Mutational analysis of a minibinder against a DUF4325 protein

The target is a DUF4325 domain-containing protein from Clostridium intestinale, possibly represented here by a single domain. Its binding site is mostly helical, with contributions from a loop and from strands near the N-terminus. All structures and binding outcomes are computed from modeled complexes, and none is measured.

Target sequence: MKIKIGFENEDGSEEIKVFESLKLKGRALRRYLEVQDVLEDAQRVGTFNTSHFDLMMEFIVECFGNKFTTDELLDGVDIEDIYLHYKTLSKEIQDKTTKKMKNISKN

Starting binder sequence, 65 residues: SPETQLKMQVYWEFVKAAPETSQGVKDFFDAAIAQNPEFAELLEEAKPRMIEAFEDHQAFLEENQ

Here is the predicted structure of the unmutated complex.
């Protein structure tokens, strides 16, 4: 998976850098399941807040090998795209770890 | 704020629903607006932003396979 992040240059212009995710193996699956448990619990009780959004960003950064920080992600990517990046990583991990068909969206 | 919290929760629900087409995104937000009438104005503003982001995201993934 690849994502674009905008970085502000010293002259105020923006440079777009493209990053590629790591090969997502069993460690990424285990981390994904941990993150999903926290986010689903927060949704269930209606307590989804900035700390859960931060957890989504931490997961993205980890999947990209810490090549950028959560602050760089937050500053260089629109919020809608951050959610879409998490969605795409979630699908990639699910597709690689199971015999399940493409487009499975469960738990 | 309650508005910010609702928007964040709706966007998380969007991730879970994982619509795969622009029509799916439209349908998701129409349902969210109907379910949250007190926040309809906020969600009506969010709907076209997410549709545009979704379409751009799909195009980028296709280009960078």
């Amino acid at each position: 998976m690849k994502i674009k992040i905008g970085f502000e240059n010293e002259d105020g212009s923006e440079e777009i850098k493209v990053f590629e995710s790591l090969k997502l193996k069993g460690r990424a699956l285990r981390r994904y399941l941990e993150v999903q448990d926290v986010l689903e619990d927060a949704q269930r009780v209606g307590t989804f807040n900035t700390s859960h959004f931060d957890l989504m960003m931490e997961f993205i950064v980890e999947c990209f090998g810490n090549k950028f920080t959560t602050d760089e992600l937050l500053d260089g990517v629109d919020i809608e795209d951050i959610y879409l990046h998490y969605k795409t990583l979630s699908k990639e991990i699910q597709d690689k770890t199971t015999k399940k068909m493409k487009n499975i969206s469960k738990n | 704020s309650p508005e910010t919290q609702l928007k964040m929760q709706v966007y998380w629900e969007f991730v879970k629903a994982a619509p795969e087409t622009s029509q799916g995104v439209k349908d998701f937000f129409d349902a969210a607006i109907a379910q949250n009438p007190e926040f309809a104005e906020l969600l009506e503003e969010a709907k076209p932003r997410m549709i545009e982001a979704f379409e751009d995201h799909q195009a980028f993934l296709e280009e960078n396979q």

The binder's first helix lies against target residues from Gln36 to Met56 and from Ile79 to Lys87. Its third helix runs past target Glu80, Leu84, His85 and Thr88 to the strand carrying Lys2. Each trial mutates the working design, the best so far, and is compared with it.

Trial 1. Predicted binding after L61F is about the same. Leucine and phenylalanine both rest against target Thr88 from the third helix, so the ring finds no new partner. Binder Lys16 loses its packing against target Glu40. The working design keeps Leu61.

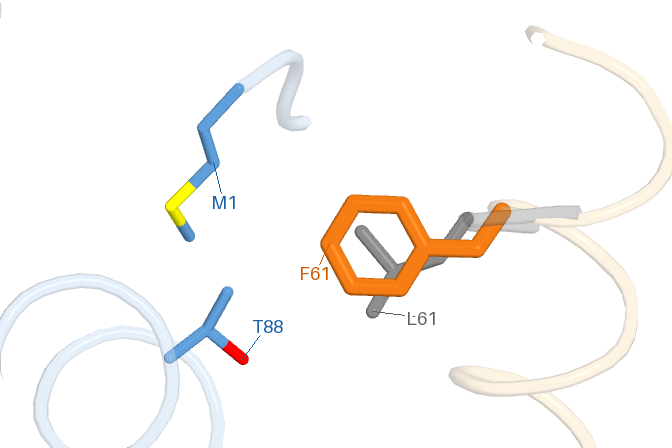
L61F near target Met1 and Thr88, with the old side chain gray, the new one orange and target residues blue. These views use one predicted model apiece and draw its polar contacts as dashes; the text counts only contacts that most of the models share.

Trial 2. V15I with R49H brings a large predicted loss in complex formation. In the first helix, Val15 fits against target Tyr83, Tyr86 and Lys87, whereas the longer isoleucine misses Tyr86. In the third helix, His49 touches target Glu80 as arginine does, but is shorter and mostly uncharged. Binder Met50 also loses target Leu84. Either mutation could be responsible, and neither is kept.

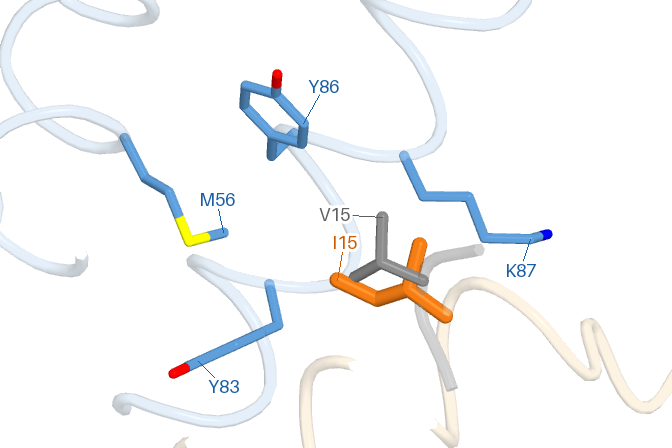
V15I with target Met56, Tyr83, Tyr86 and Lys87.

Trial 3. Consider A18L, which is predicted to worsen binding greatly. Alanine and leucine both contact target Lys87 from the loop after the first helix, so the contacts do not explain the result. A larger nonpolar group may be poorly suited to this charged neighbor. Ala18 stays.

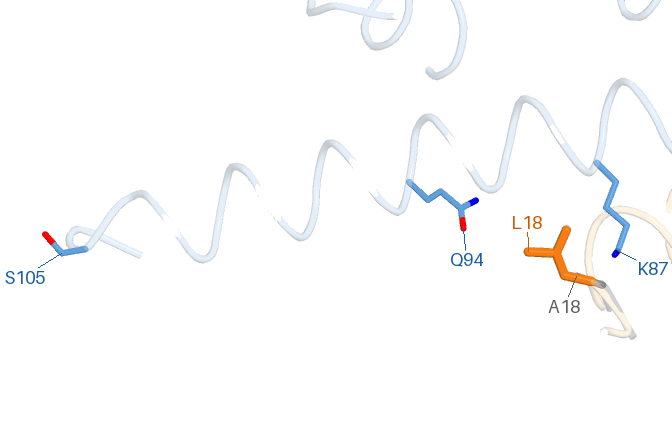
A18L with target Lys87, Gln94 and Ser105.

Trial 4. After Q5M and M8R, both in the first helix, modeled binding is much weaker. Gln5 hydrogen-bonds to the backbone of target Gly46 and Phe48, which the methionine side chain cannot do. Met8 lies against target Phe48, Asn49 and Thr50, with a backbone hydrogen bond to Tyr83. Arginine keeps Phe48 and hydrogen-bonds to Thr50 but gives up the rest. Both the lost bonds and the charge beside an aromatic ring may contribute, and the pair is discarded.

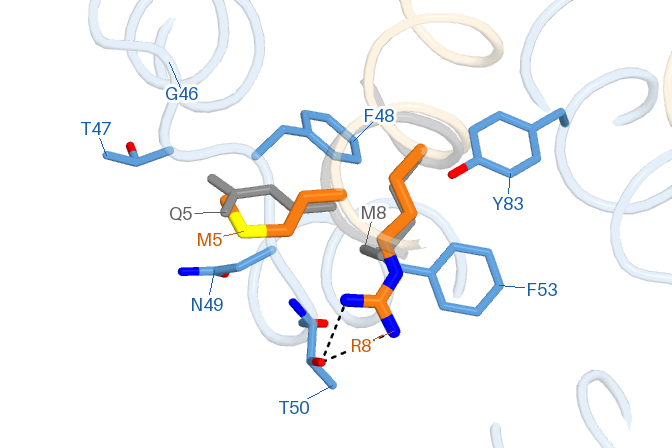
Q5M and M8R with target Gly46, Phe48, Asn49, Thr50 and Tyr83.

Trial 5. For Q9R with R49H, the predicted consequence is a large loss. Gln9, in the first helix, grazes target Gln43, Gly46 and Phe48, while arginine makes no stable contact. His49 only brushes target Glu80. Binder Gln5 loses its bond to target Phe48 and binder Met8 loses target Thr50 and Tyr83, although binder Lys16 gains a salt bridge to target Glu40. R49H is shared with trial 2, which makes it suspect without isolating it. Neither mutation is kept.

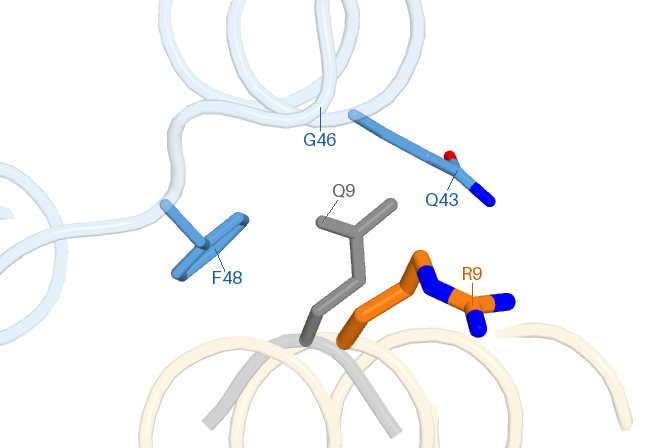
Q9R with target Gln43, Gly46 and Phe48.

Trial 6. W12Y with R49N is expected to leave binding about unchanged. In the first helix, Trp12 covers target Gln36, Leu39, Gln43, Phe48, Met56 and Tyr86 and hydrogen-bonds to Gln43. Tyrosine packs against Leu39, Glu40, Gln43 and Phe48 and hydrogen-bonds to Gln36 and Glu40, trading nonpolar coverage for polar contacts. Asn49 still touches target Glu80, and binder Lys16 gains a salt bridge to target Glu40. The two mutations may be neutral or may cancel, and the working design stands.

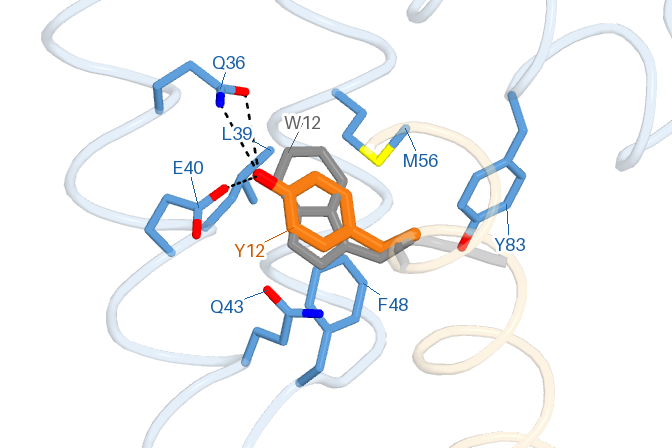
W12Y with target Gln36, Leu39, Glu40, Gln43, Phe48 and Met56.

Trial 7. Computed binding after F54K is much weaker. Phe54, in the third helix, lightly touches target Leu84 and Lys87, and lysine grazes only Leu84. So small a change in contacts hardly explains the outcome. The ring may instead support the binder's own core, where a charge would be costly. Phe54 stays.

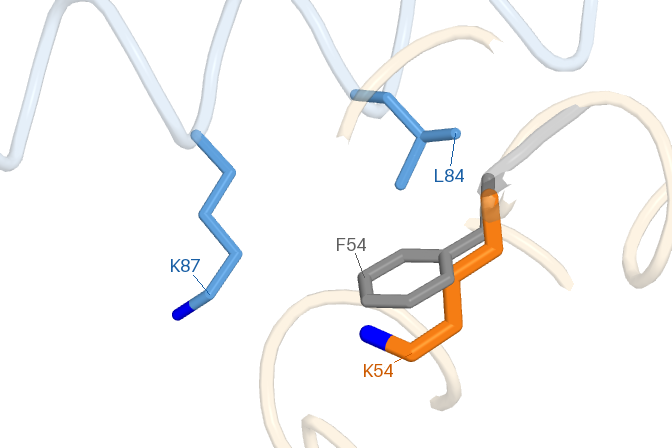
F54K with target Leu84 and Lys87.

Trial 8. E13T produces a predicted loss in complex formation. In the first helix, packing against target Gln43 gives way to a hydrogen bond with it, and binder Ala53 gains contact with target Glu80. These gains do not account for the loss, which may reflect the poor fit of β-branched threonine in a helix. The mutation is dropped.

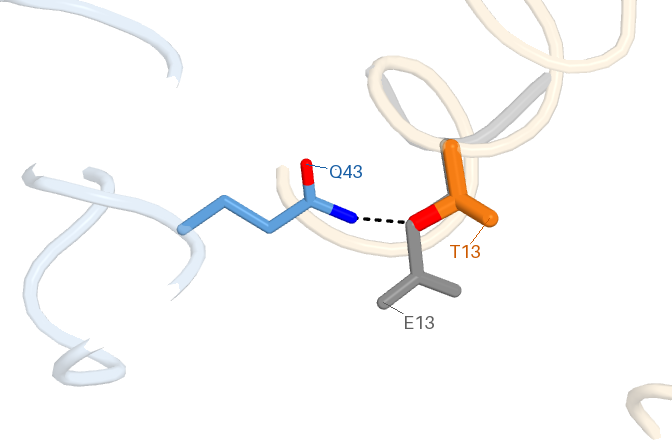
E13T with target Gln43.

Trial 9. M50N is predicted to worsen binding greatly, and the variant cannot be placed reliably on the target. Met50 reaches from the third helix to target Glu80 and Leu84. A short polar amide probably cannot replace this nonpolar packing and may also destabilize the binder. Met50 stays.

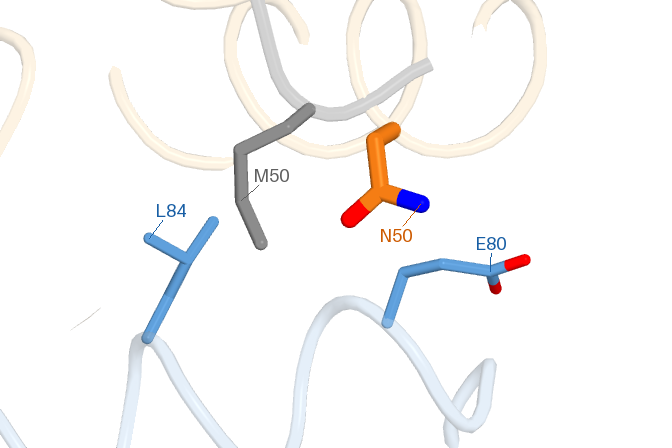
M50N with target Glu80 and Leu84.

Trial 10. Predicted binding after W12Y and E13Q is stronger. Tyr12 again exchanges tryptophan's broad coverage for hydrogen bonds to target Gln36 and Glu40, and binder Lys16 again forms a salt bridge to Glu40. Gln13 packs against target Gln43 as glutamate does, but removing its negative charge may help near the acidic Glu40. Trial 6 hints that E13Q matters, but also includes R49N, so the credit cannot be divided. Both mutations enter the working design.

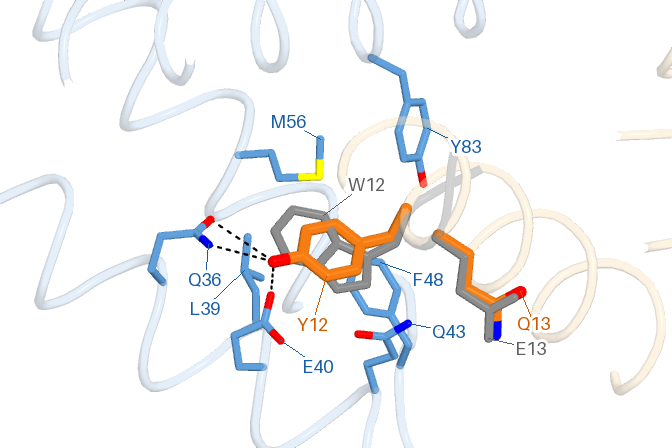
W12Y and E13Q with target Gln36, Leu39, Glu40, Gln43 and Phe48.

Trial 11. K16L yields a predicted gain in complex formation. Lys16, late in the first helix, forms a salt bridge to target Glu40 and a hydrogen bond to Gln43, whereas leucine only skims these residues and Gln36. Binder Tyr12 loses its bond to target Glu40, while binder Pro19 gains a backbone hydrogen bond to target Lys87. The lost polar contacts may be worth little in competition with water, and a compact side chain may let the helix settle better. K16L is carried forward.

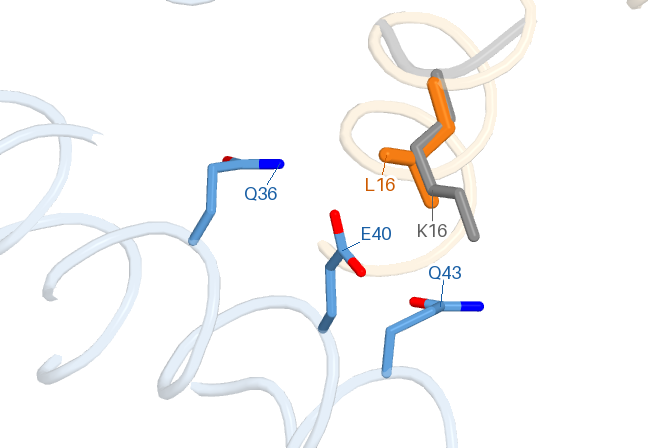
K16L with target Gln36, Glu40 and Gln43.

Trial 12. Consider Y12N, which is expected to worsen binding greatly. Asparagine retains only target Phe48, losing tyrosine's hydrogen bond to Gln36 and its packing against Leu39, Glu40 and Gln43. Binder Met8 and Leu16 pick up other contacts, but binder Val15 loses target Lys87. The small amide apparently leaves this part of the site underfilled, and Tyr12 stays.

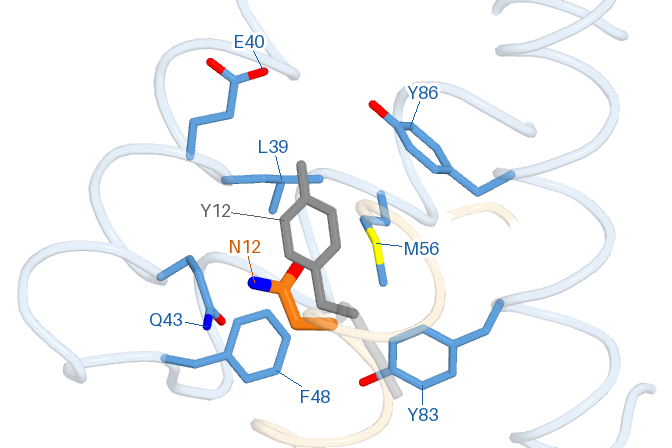
Y12N with target Leu39, Glu40, Gln43 and Phe48.

Trial 13. Modeled binding after Y11S is much weaker, with no dependable placement of the binder. From the first helix, Tyr11 lays its ring against target Ile79, Glu80 and Tyr83 and hydrogen-bonds to Glu80. Serine has a hydroxyl but probably lacks the reach and surface to do either job. It is not adopted.

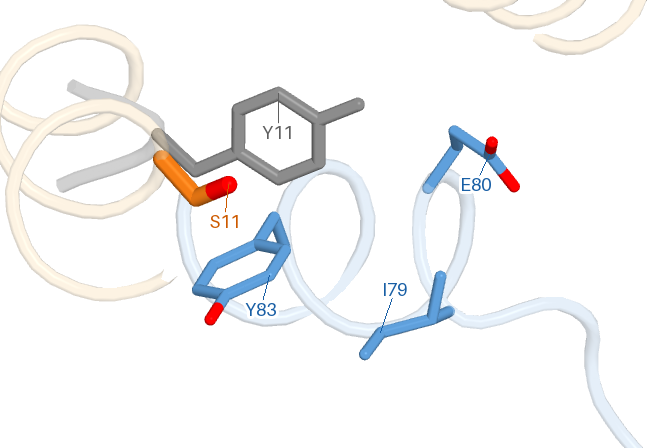
Y11S with target Ile79, Glu80 and Tyr83.

Trial 14. The predicted consequence of F14W is a large loss. Phe14, in the first helix, rests on target Leu84, and tryptophan extends to Tyr83 and Lys87 as well. However, binder Lys7 loses a salt bridge to target Glu80, binder Pro19 its bond to target Lys87, and binder Met50 its packing on target Leu84. The larger ring seems to displace its neighbors, and Phe14 stays.

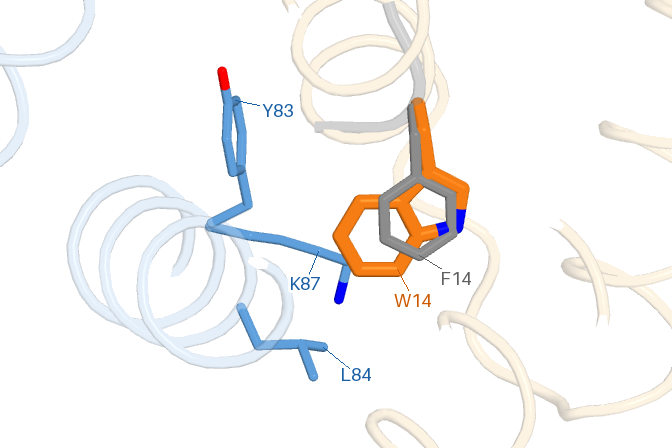
F14W with target Tyr83, Leu84 and Lys87.

Trial 15. Y12F is predicted to worsen binding. Without the hydroxyl, the ring loses the bond to target Gln36 and the packing against Glu40 and Gln43. It keeps Leu39 and Phe48 and shifts toward His52, Phe53, Met56 and Tyr83. Contacts elsewhere rearrange, with binder Gln13 and Val15 losing target Gln43 and Lys87, respectively. The hydroxyl appears to hold the ring in a more favorable position, and Tyr12 is retained.

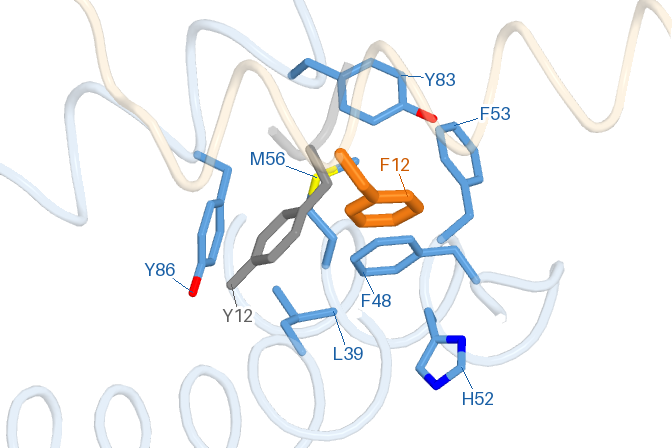
Y12F with target Leu39, Phe48, His52, Phe53, Met56 and Tyr83.

Trial 16. Computed binding after L16F is much weaker. Where leucine makes only glancing contact, phenylalanine presses against target Leu39, Glu40 and Gln43. Binder Tyr12 shifts, exchanging its bond to target Gln36 for one to the backbone of Leu39, and binder Gln13 loses target Gln43. The rigid ring probably crowds Tyr12, and Leu16 stays.

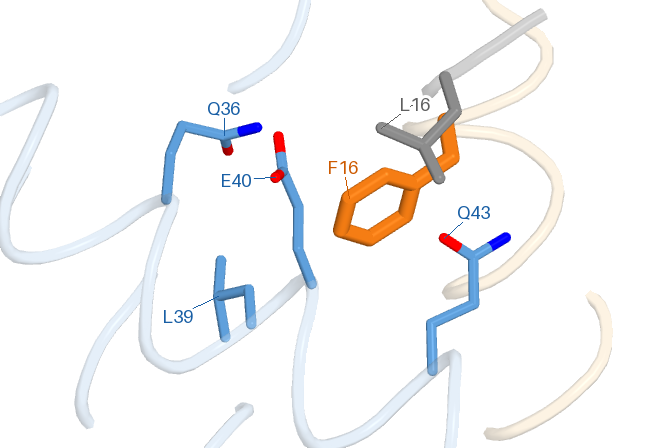
L16F with target Gln36, Leu39, Glu40 and Gln43.

Trial 17. A18Q gives a predicted gain in complex formation. Alanine now scarcely reaches target Lys87, while glutamine packs against it and hydrogen-bonds to both its backbone and side chain. Binder Phe14 and Pro19 also gain packing on Lys87, and binder Phe54 on target Leu84. The contrast with leucine in trial 3, although on an earlier design, suggests that the polar amide matters more than added size. A18Q joins the working design.

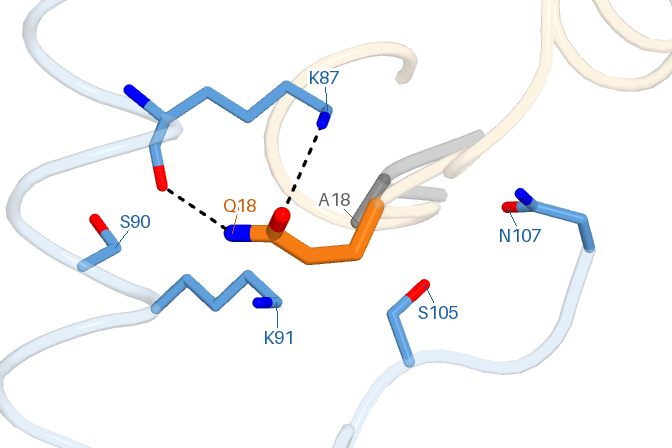
A18Q with target Lys87, Ser90 and Lys91.

Trial 18. Consider Y11T with H57Y, a pair expected to worsen binding greatly. No reliable complex emerges. Threonine removes the ring that meets target Ile79, Glu80 and Tyr83. In the third helix, tyrosine replaces a histidine that packs against target Leu84 and His85 and hydrogen-bonds to Thr88. By analogy with Y11S, Y11T could be sufficient cause, so the effect of H57Y is unknown. Neither is kept.

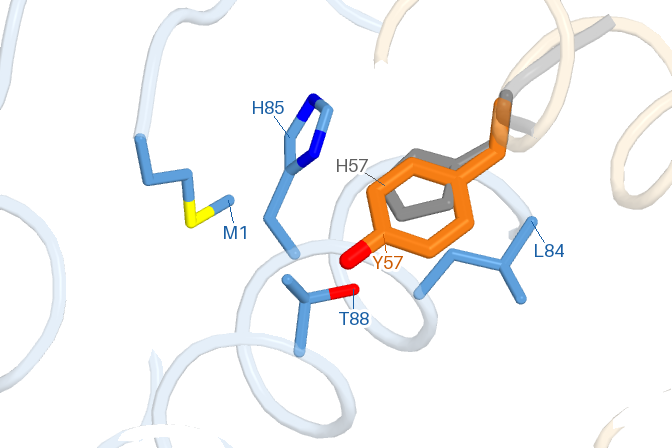
H57Y overlaid on the earlier design's pose, with target Leu84, His85 and Thr88.

Trial 19. Predicted binding after Y12L and N64E is much weaker. Leu12 keeps target Leu39, Gln43 and Phe48 but loses Glu40 and the hydrogen bond to Gln36. At the end of the third helix, Glu64 retains asparagine's packing on target Lys2 and adds a bond to its backbone. Binder Gln18 trades its bond to the side chain of target Lys87 for one to Ser90. Trials 12 and 15 point to Y12L as the likelier cause, though it is not isolated. Both mutations are dropped.

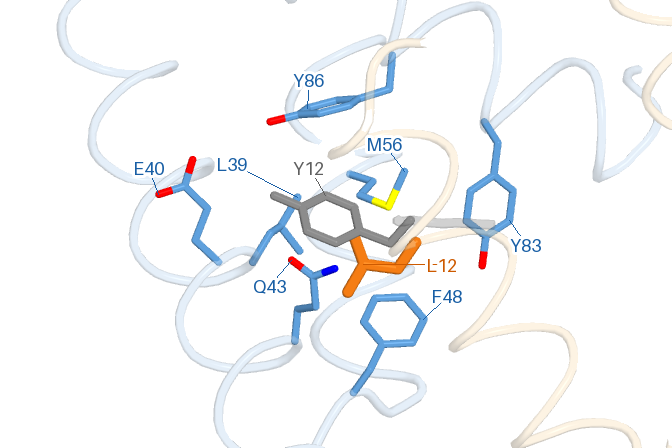
Y12L with target Leu39, Glu40, Gln43 and Phe48.

The best design overall comes from trial 17 and carries W12Y, E13Q, K16L and A18Q. It is predicted to bind far better than the starting design, and its interface is modeled with confidence.

Final binder sequence: SPETQLKMQVYYQFVLAQPETSQGVKDFFDAAIAQNPEFAELLEEAKPRMIEAFEDHQAFLEENQ

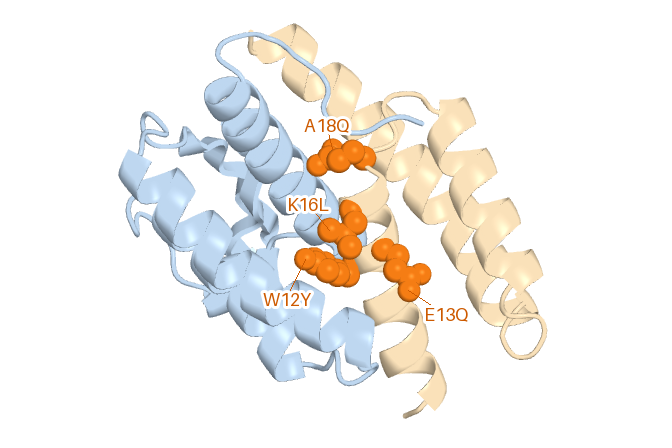
The final complex, with the target pale blue, the binder pale orange and the side chains that differ from the start as orange spheres.

The predictions favor a first helix anchored by aromatic side chains that also hydrogen-bond. Binder Tyr11 covers target Ile79 and Tyr83 while bonding to Glu80, and binder Tyr12 covers target Leu39 and Phe48 while bonding to Gln36. Around them, the favored binder residues are glutamine at 13 (tested only alongside Tyr12), a compact leucine at 16, and glutamine at 18 to engage target Lys87. Nonpolar Phe14, Met50 and Phe54 of the binder gather around target Leu84. Binder Gln5, Met8, Val15, Arg49 and His57 also carry contacts, although none is tested alone, and position 61 accepts leucine or phenylalanine.

The predictions disfavor small side chains at binder positions 11 and 12, loss of the Tyr12 hydroxyl, threonine at 13, leucine at 18, and polar or charged replacements at 50 and 54. They also disfavor tryptophan at 14 and phenylalanine at 16, where added contact with the target comes at the expense of neighboring interactions.